Q: The target is a pentapeptide repeat-containing protein from Sphingobacteriaceae.

Target sequence: MKILFATDNVLELPFTTLIGSNLNGLNLHRAIFEGIDIHGATFINSDLRGAFMANANAAACDFGGASLITAYFMNALLNKANLQNTKAFFCNFNKADLSQANLNNADIHGADFTETTLLGTIMTCCNIDGVNFKDAVYDKFTVWPVEFDPISAGCIKID

Starting binder: GKSHKQINKEYLEKNLKRYEKALKEVKEEYKNALKDGDTTEEEKKELKEKVKRYKGYRKSLLKEMQ

Backbone model:
């Protein structure tokens, strides 16, 4: 299985699929996963800065402690993903499905959360300042940081 | 469509332009707080730390553009 990079580099792996694969602690800077089904893969403590995940199925992936600085998740499926303790500042989640994902202690400063689905999402981020939440959708099960007002931030509550 | 390199360049440039403006605004807010007799020392400290954080985020964007 080959992982392609926007730098034109290639990483060859002995896997027949990336679904459920162990990609922990790897240098995946600007790796291309666009449109690929990687659900259940683990990226614990991996360097995914600027990685391209647009339209990927990353459901139930474990990104715990990963660097996602400026990573691209437009239209990605991230339902039930573990994003705890990530450095995700300036990450692009536009239109991503983050239902039931866990972002506890993630630094999402300046990230694009426009039009995200945040149903039941744990949003107890360590830094939520500068995030664009316009038209992000949440429900009564979504957990926000203390004193954060999702409505004034542009979120839409559904019940 | 656009190449991955072009997507990355455009997104980083967009955020850098946004943060050049935001940093200027935070610096002005801090400067005004220093002149305001009603601004508490804790509020001044928080604004100073915000300026430092925004400088760091701008630096991170510049680093990713290299």
């Amino acid at each position: 299985m080959k992982i392609l990079f926007a730098t034109d580099n290639v990483l060859e792996l002995p896997f027949t699929t990336l679904i459920g694969s162990n990609l922990n602690g790897l240098n995946l800077h600007r790796a291309i996963f666009e449109g690929i089904d990687i659900h259940g893969a683990t990226f614990i403590n991996s360097d995914l800065r600027g990685a391209f995940m647009a339209n990927a199925n990353a459901a139930a992936c474990d990104f715990g402690g990963a660097s996602l600085i400026t990573a691209y998740f437009m239209n990605a499926l991230l339902n039930k993903a573990n994003l705890q303790n990530t450095k995700a500042f300036f990450c692009n989640f536009n239109k991503a499905d983050l239902s039931q994902a866990n972002l506890n202690n993630a630094d999402i400063h300046g990230a694009d959360f426009t039009e995200t689905t945040l149903l039941g999402t744990i949003m107890t981020c360590c830094n939520i300042d500068g995030v664009n939440f316009k038209d992000a959708v949440y429900d009564k099960f979504t957990v926000w940081p203390v004193e954060f007002d999702p409505i004034s931030a542009g979120c839409i509550k559904i019940d | 469509g656009k190449s991955h390199k072009q997507i990355n360049k455009e997104y980083l440039e967009k955020n850098l332009k946004r943060y050049e403006k935001a940093l200027k605004e935070v610096k002005e807010e801090y400067k005004n707080a220093l002149k305001d007799g009603d601004t508490t020392e804790e509020e001044k400290k928080e604004l100073k730390e915000k300026v430092k954080r925004y400088k760091g985020y701008r630096k991170s964007l510049l680093k990713e553009m290299q």

All structures and binding effects here are computed, not measured.

In the first trial, is predicted binding preserved, improved or reduced by changing the binder's Lys5 to Phe and Leu61 to Gln?

A: Greatly reduced, with no reliable placement on the target. Lys5 loses the charge that paired with the target's Asp8, and Leu61, which lay against the target's Phe90, turns polar. Either could be responsible. The starting design remains the reference for comparison.

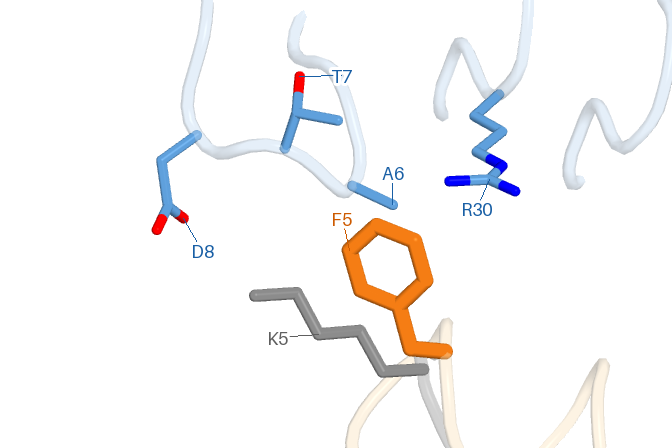
Lys5 to Phe near the target's Asp8 and Arg30, with the old side chain gray, the new one orange and target residues blue. These views use one predicted model apiece and draw its polar contacts as dashes; the discussion ignores those that don't recur across predictions.

Q: Does the His4 to Ile variant hold the target more tightly in the model?

A: Seemingly yes, and it becomes the reference. Isoleucine gives up histidine's hydrogen bond to the target's Glu34 but still meets its Ile32 and Phe52. A nonpolar side chain plausibly suits that greasy patch better.

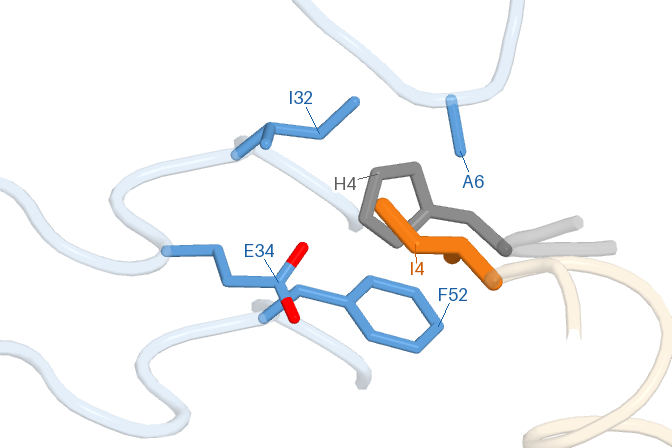
His4 to Ile beside the target's Ile32, Glu34 and Phe52.

Q: How is predicted binding affected by Ile7 to Gly with Leu12 to Val?

A: Negatively, so both are dropped. Valine still reaches the target's Thr70, but glycine abandons its Phe52 and Tyr72, and the binder's Asn8 and Tyr11 also lose contact with that tyrosine. Glycine can destabilize a helix too, though the replacements' effects cannot be separated.

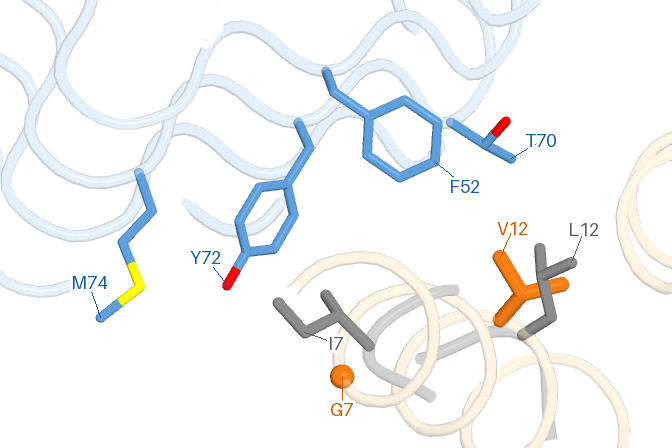
Ile7 to Gly and Leu12 to Val, with the target's Phe52, Thr70 and Tyr72.

Q: Is Asn15 to Ser with Tyr19 to His likely to gain or lose affinity?

A: It is predicted to gain a great deal, and becomes the reference. Like the tyrosine, His19 touches the target's Phe90 and His109 and hydrogen-bonds to the latter, while Ser15 only grazes Phe90. On the binder's second helix, Tyr57, Ser60 and Glu64 gain contact with the target's Asp107, Phe89 and Thr70 respectively, although some first-helix contacts fade. The smaller side chains may together let the second helix settle closer.

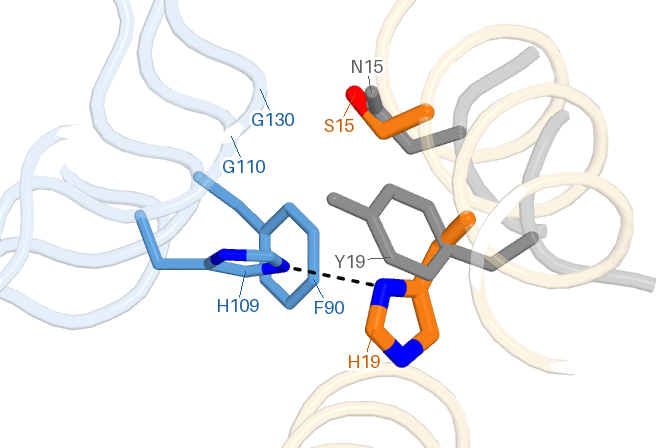
Asn15 to Ser and Tyr19 to His near the target's Phe90 and His109.

Q: What's the verdict on Lys5 to Tyr?

A: Neutral: predicted binding is about the same, and the reference stands. Lys5 now only brushes the target's Ala6. Tyrosine reaches the target's Phe52, but the binder's Ile4 loses that ring, so one contact may simply substitute for another.

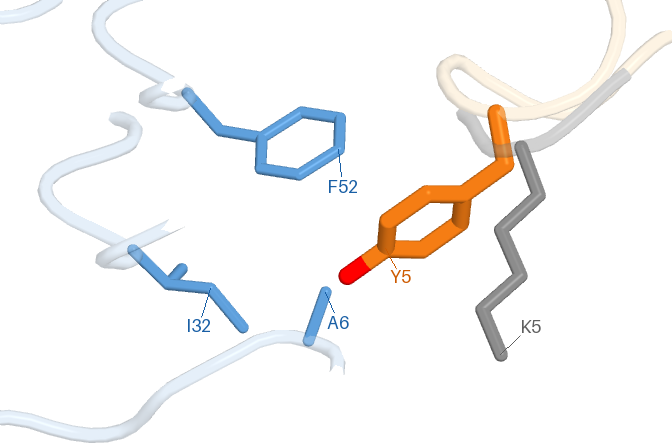
Lys5 to Tyr with the target's Ala6, Ile32 and Phe52.

Q: Is binding preserved, improved or reduced after Leu61 to Ala and Glu64 to Lys?

A: Sharply reduced in the prediction, which finds no dependable complex, so neither is kept. Alanine removes most of the side chain facing the target's Phe90. Glu64 hydrogen-bonded to the target's His29 and formed a salt bridge with its Arg49, which would probably repel a lysine.

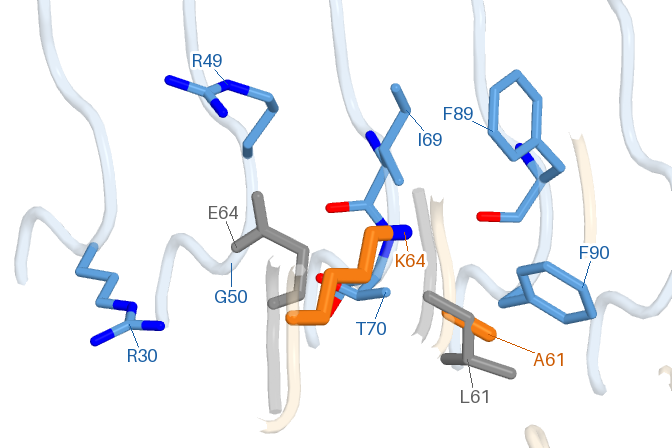
Leu61 to Ala and Glu64 to Lys, laid onto the earlier design's pose, near the target's Arg30, Arg49 and Phe90.

Q: Does Arg18 to Leu with Glu64 to Thr give a tighter hold?

A: Seemingly not; the modelled grip loosens greatly, and the reference stays. Leucine cannot reproduce arginine's hydrogen bond to the backbone of the target's Gly130. Threonine, short and uncharged, only skims the target's His29, Arg30 and Arg49. Polar anchors vanish from both helices, and either loss could matter.

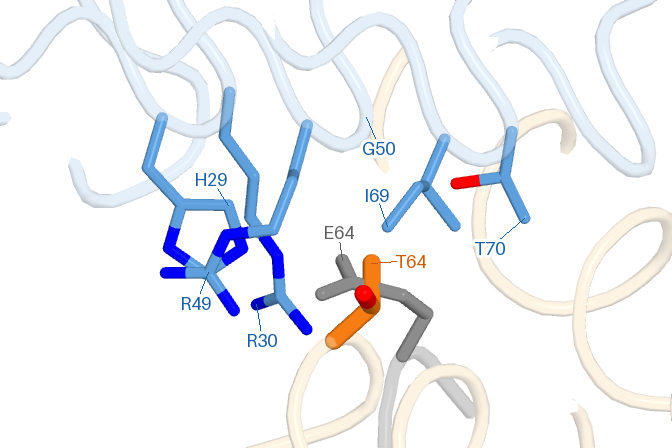
Glu64 to Thr among the target's His29, Arg30, Arg49 and Thr70.

Q: How do Leu12 to Lys and Arg18 to Glu affect binding?

A: Negatively, by prediction, and both are discarded. Lys12 still touches the target's Thr70 but brings a positive charge close to its Arg30. Glu18 cannot donate the hydrogen bond to the target's Gly130 and finds no lasting partner. Repulsion and the missing bond may both contribute.

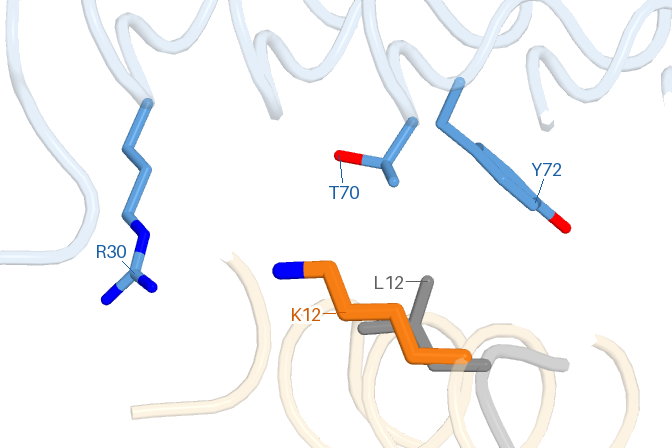
Leu12 to Lys near the target's Arg30, Thr70 and Tyr72.

Q: Assess whether Glu64 to Ala is likely to gain or lose affinity.

A: Likely to lose it, so the glutamate stays. Alanine retains contact with the target's Thr70 but none of the polar bonds to its His29, Arg30 and Arg49. Since this replacement comes alone, it suggests that the acidic group itself is valuable at this basic patch.

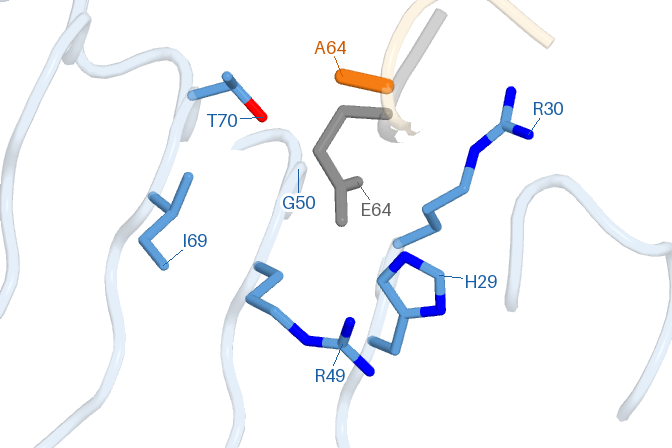
Glu64 to Ala with the target's His29, Arg30, Arg49 and Thr70.

Q: What's the verdict on Gln66 to Arg?

A: Neutral, with predicted binding essentially unchanged, and it is not adopted. The binder's terminal residue hydrogen-bonds to the target's Arg30 through its own backbone, which probably explains why either side chain serves.

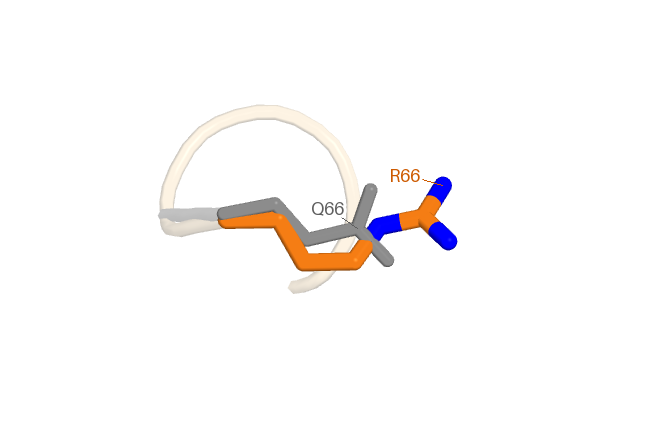
Gln66 to Arg, with no target residue close enough to be drawn.

Q: Does Leu12 to Ala preserve, improve or reduce binding?

A: It reduces predicted binding, so leucine stays. Alanine no longer reaches the target's Thr70, and new contacts from the binder's Ile4, Ile7 and Ser15 apparently fail to compensate. Leucine's nonpolar bulk seems useful here.

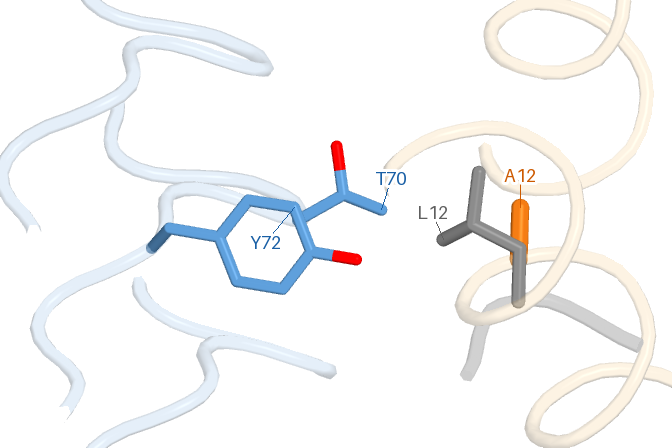
Leu12 to Ala beside the target's Thr70 and Tyr72.

Q: Does the variant with Ile4 to Val and His19 to Asn hold on more tightly?

A: Seemingly not; its computed grip is far weaker, and the reference stands. Val4 keeps the target's Phe52 but loses its Glu34. Asn19 keeps the target's Phe90 but neither touches nor hydrogen-bonds to its His109. Losing the histidine ring is a plausible cause, though valine may share the cost.

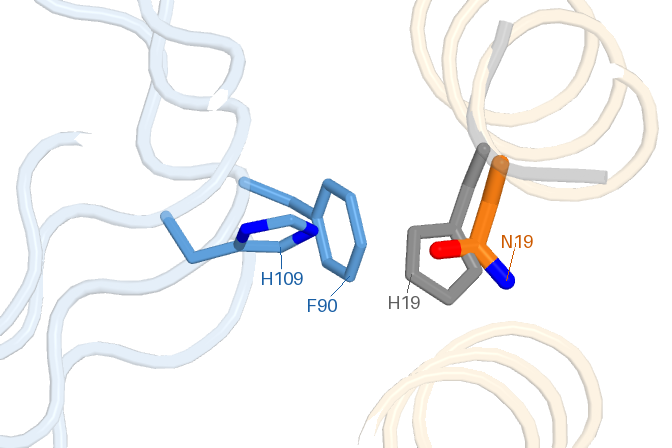
His19 to Asn near the target's Phe90 and His109.

Q: How is binding affected by Arg18 to Lys with Leu61 to Tyr?

A: Very negatively in the model, which cannot position this binder with confidence. Lysine keeps the charge but lacks the guanidinium group that presumably bonded to the target's Gly130, while tyrosine may crowd the target's Phe90. Neither is carried forward.

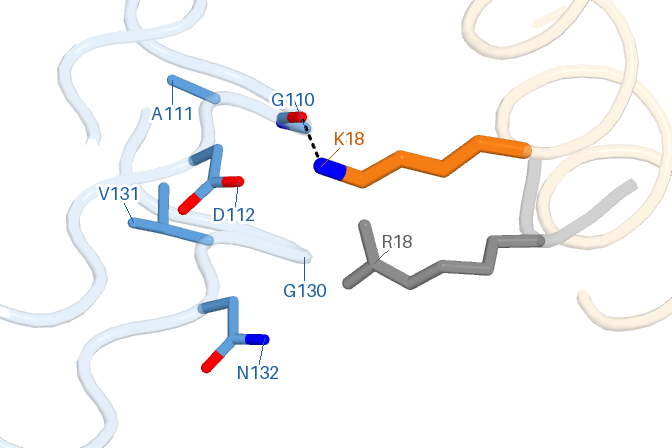
Arg18 to Lys near the target's Gly110, Asp112, Gly130 and Asn132.

Q: Would Asn8 to Glu with Val51 to Ile be expected to gain or lose affinity?

A: To gain it, and this becomes the reference. Asn8 lay against the target's Phe52 and Tyr72; glutamate keeps Tyr72 and adds a salt bridge to the target's Arg30, although the backbone bonds from the binder's Glu64 and Gln66 to that arginine disappear. The charge pair is a plausible explanation. Position 51 makes no persistent target contact either way, but isoleucine could help within the binder.

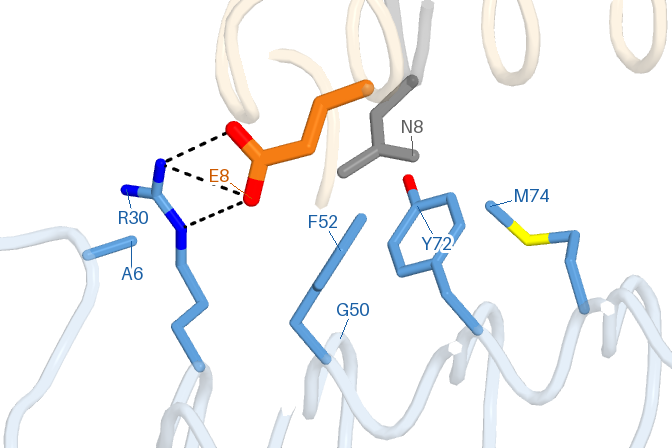
Asn8 to Glu with the target's Arg30, Phe52 and Tyr72.

Q: What's the verdict on Tyr11 to Val with Glu64 to Tyr?

A: Strongly unfavourable, with much weaker predicted binding, so both are dropped. Tyr11 spanned the target's Tyr72, Phe90, Asn92 and Asp112 and hydrogen-bonded to the backbone of its Phe90 and Cys91. Valine retains only Tyr72 and Asn92. Tyr64 rests against the target's Ile69, Thr70 and Phe89 but forfeits the bonds to its His29 and Arg49. The binder's His19 and Tyr54 also leave the target's His109, suggesting a broader shift.

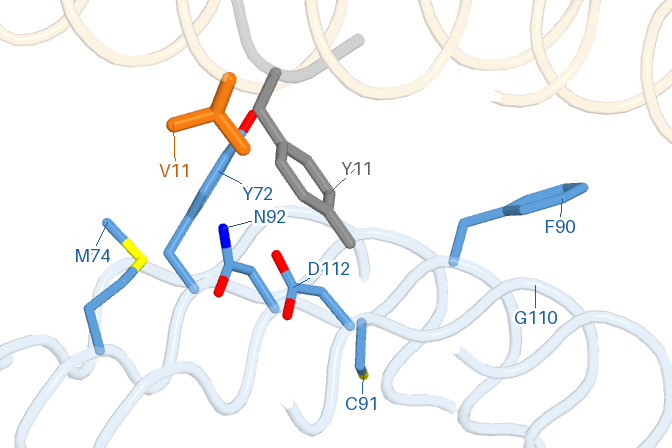
Tyr11 to Val among the target's Tyr72, Phe90, Cys91, Asn92 and Asp112.

Q: Is binding preserved, improved or reduced by Leu61 to Tyr alone?

A: Greatly reduced, as modelled, and leucine stays. Tyrosine still meets the target's Phe90, but the binder's Leu12 loses the target's Thr70, and its His19 and Glu64 lose their hydrogen bonds to the target's His109 and His29. The larger ring probably nudges the binder out of alignment.

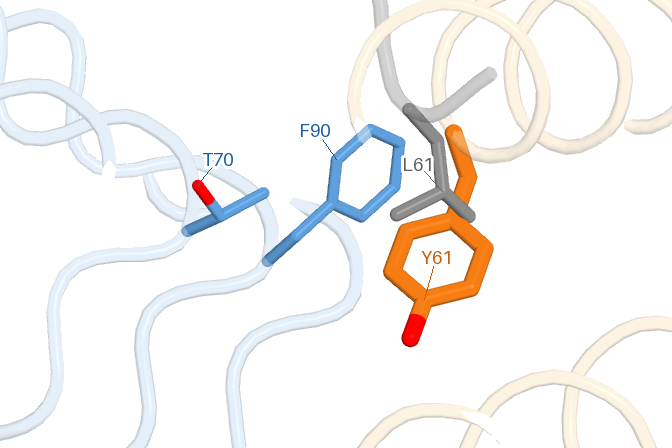
Leu61 to Tyr beside the target's Thr70 and Phe90.

Q: Does Tyr11 to Phe with Leu61 to Val tighten the hold?

A: Seemingly not; the predicted grip loosens greatly, and neither is kept. Phenylalanine covers much the same surface but, lacking the hydroxyl, loses the hydrogen bonds to the backbone of the target's Phe90 and Cys91. Valine still touches Phe90, though it may fill the space less well. Their shares of the loss are unknown.

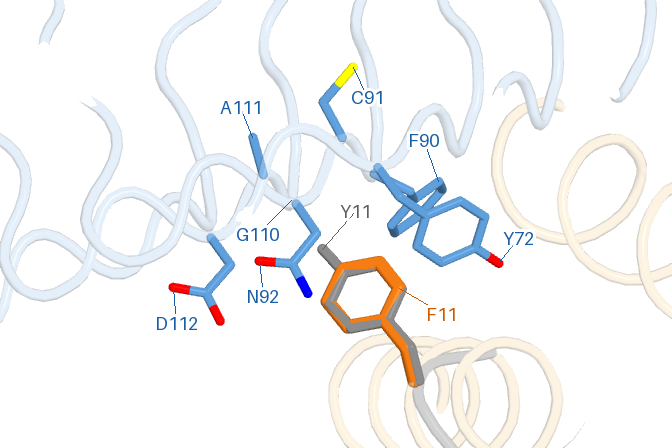
Tyr11 to Phe with the target's Tyr72, Phe90, Cys91 and Asn92.

Q: How is binding affected by Tyr11 to Lys?

A: Very negatively, by prediction, so tyrosine stays. Lysine retains only the target's Tyr72, and the binder's Tyr57 loses its hydrogen bond to the target's Asn127. A flexible, charged chain apparently cannot replace a broad ring tipped with a hydroxyl.

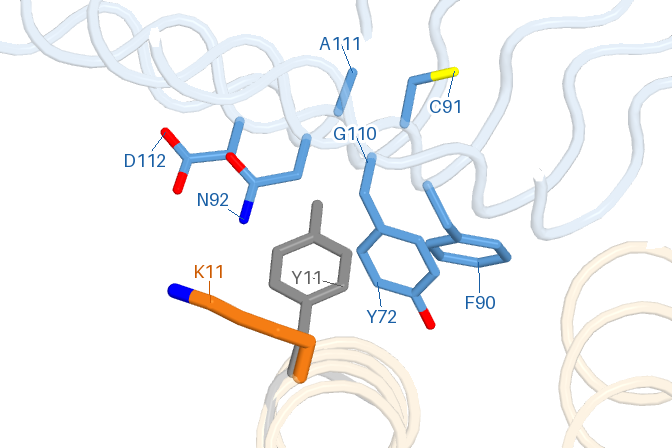
Tyr11 to Lys near the target's Tyr72, Phe90, Asn92 and Asp112.

Q: Which design is best overall?

A: The one carrying His4 to Ile, Asn8 to Glu, Asn15 to Ser, Tyr19 to His and Val51 to Ile. It is predicted to bind far better than the start, with a confidently modelled interface.

Final binder: GKSIKQIEKEYLEKSLKRHEKALKEVKEEYKNALKDGDTTEEEKKELKEKIKRYKGYRKSLLKEMQ

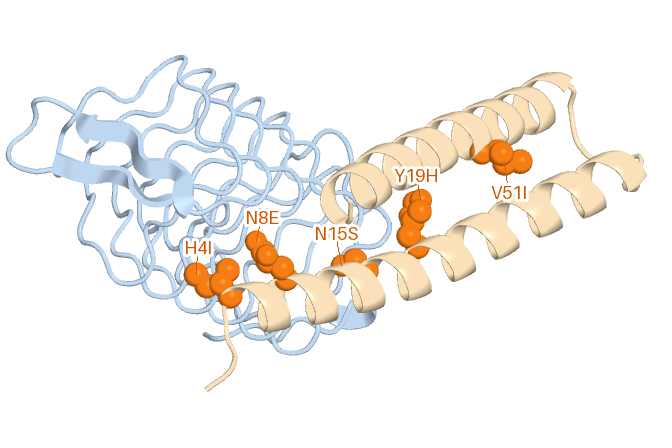
The whole final complex, with the target pale blue, the binder pale orange and side chains that differ from the start as orange spheres.

Q: What does this target want from a binder?

A: The predictions favour well-fitted side chains around the target's Phe90: tyrosine at binder position 11, also bonding to the target's backbone, and leucine at 61. Histidine at 19 with serine at 15 is favoured as a pair. The binder's Tyr54 and Tyr57 join His19 at the target's His109, though neither tyrosine is varied.

Nonpolar residues suit binder positions 4 and 7, against the target's Phe52, and 12, against its Thr70. Glutamates at 8 and 64 complement the target's Arg30 and Arg49. Arginine at 18 seems worth keeping for its bond to the target's Gly130. The evidence for positions 7, 8 and 18 comes only from paired replacements.

The predictions argue against a bulky ring at 61, lysine at 11, alanine at 12, removing the acid at 64 and, less certainly, placing positive charges beside the target's arginines. Positions 5 and 66 appear more tolerant, accepting tyrosine and arginine respectively.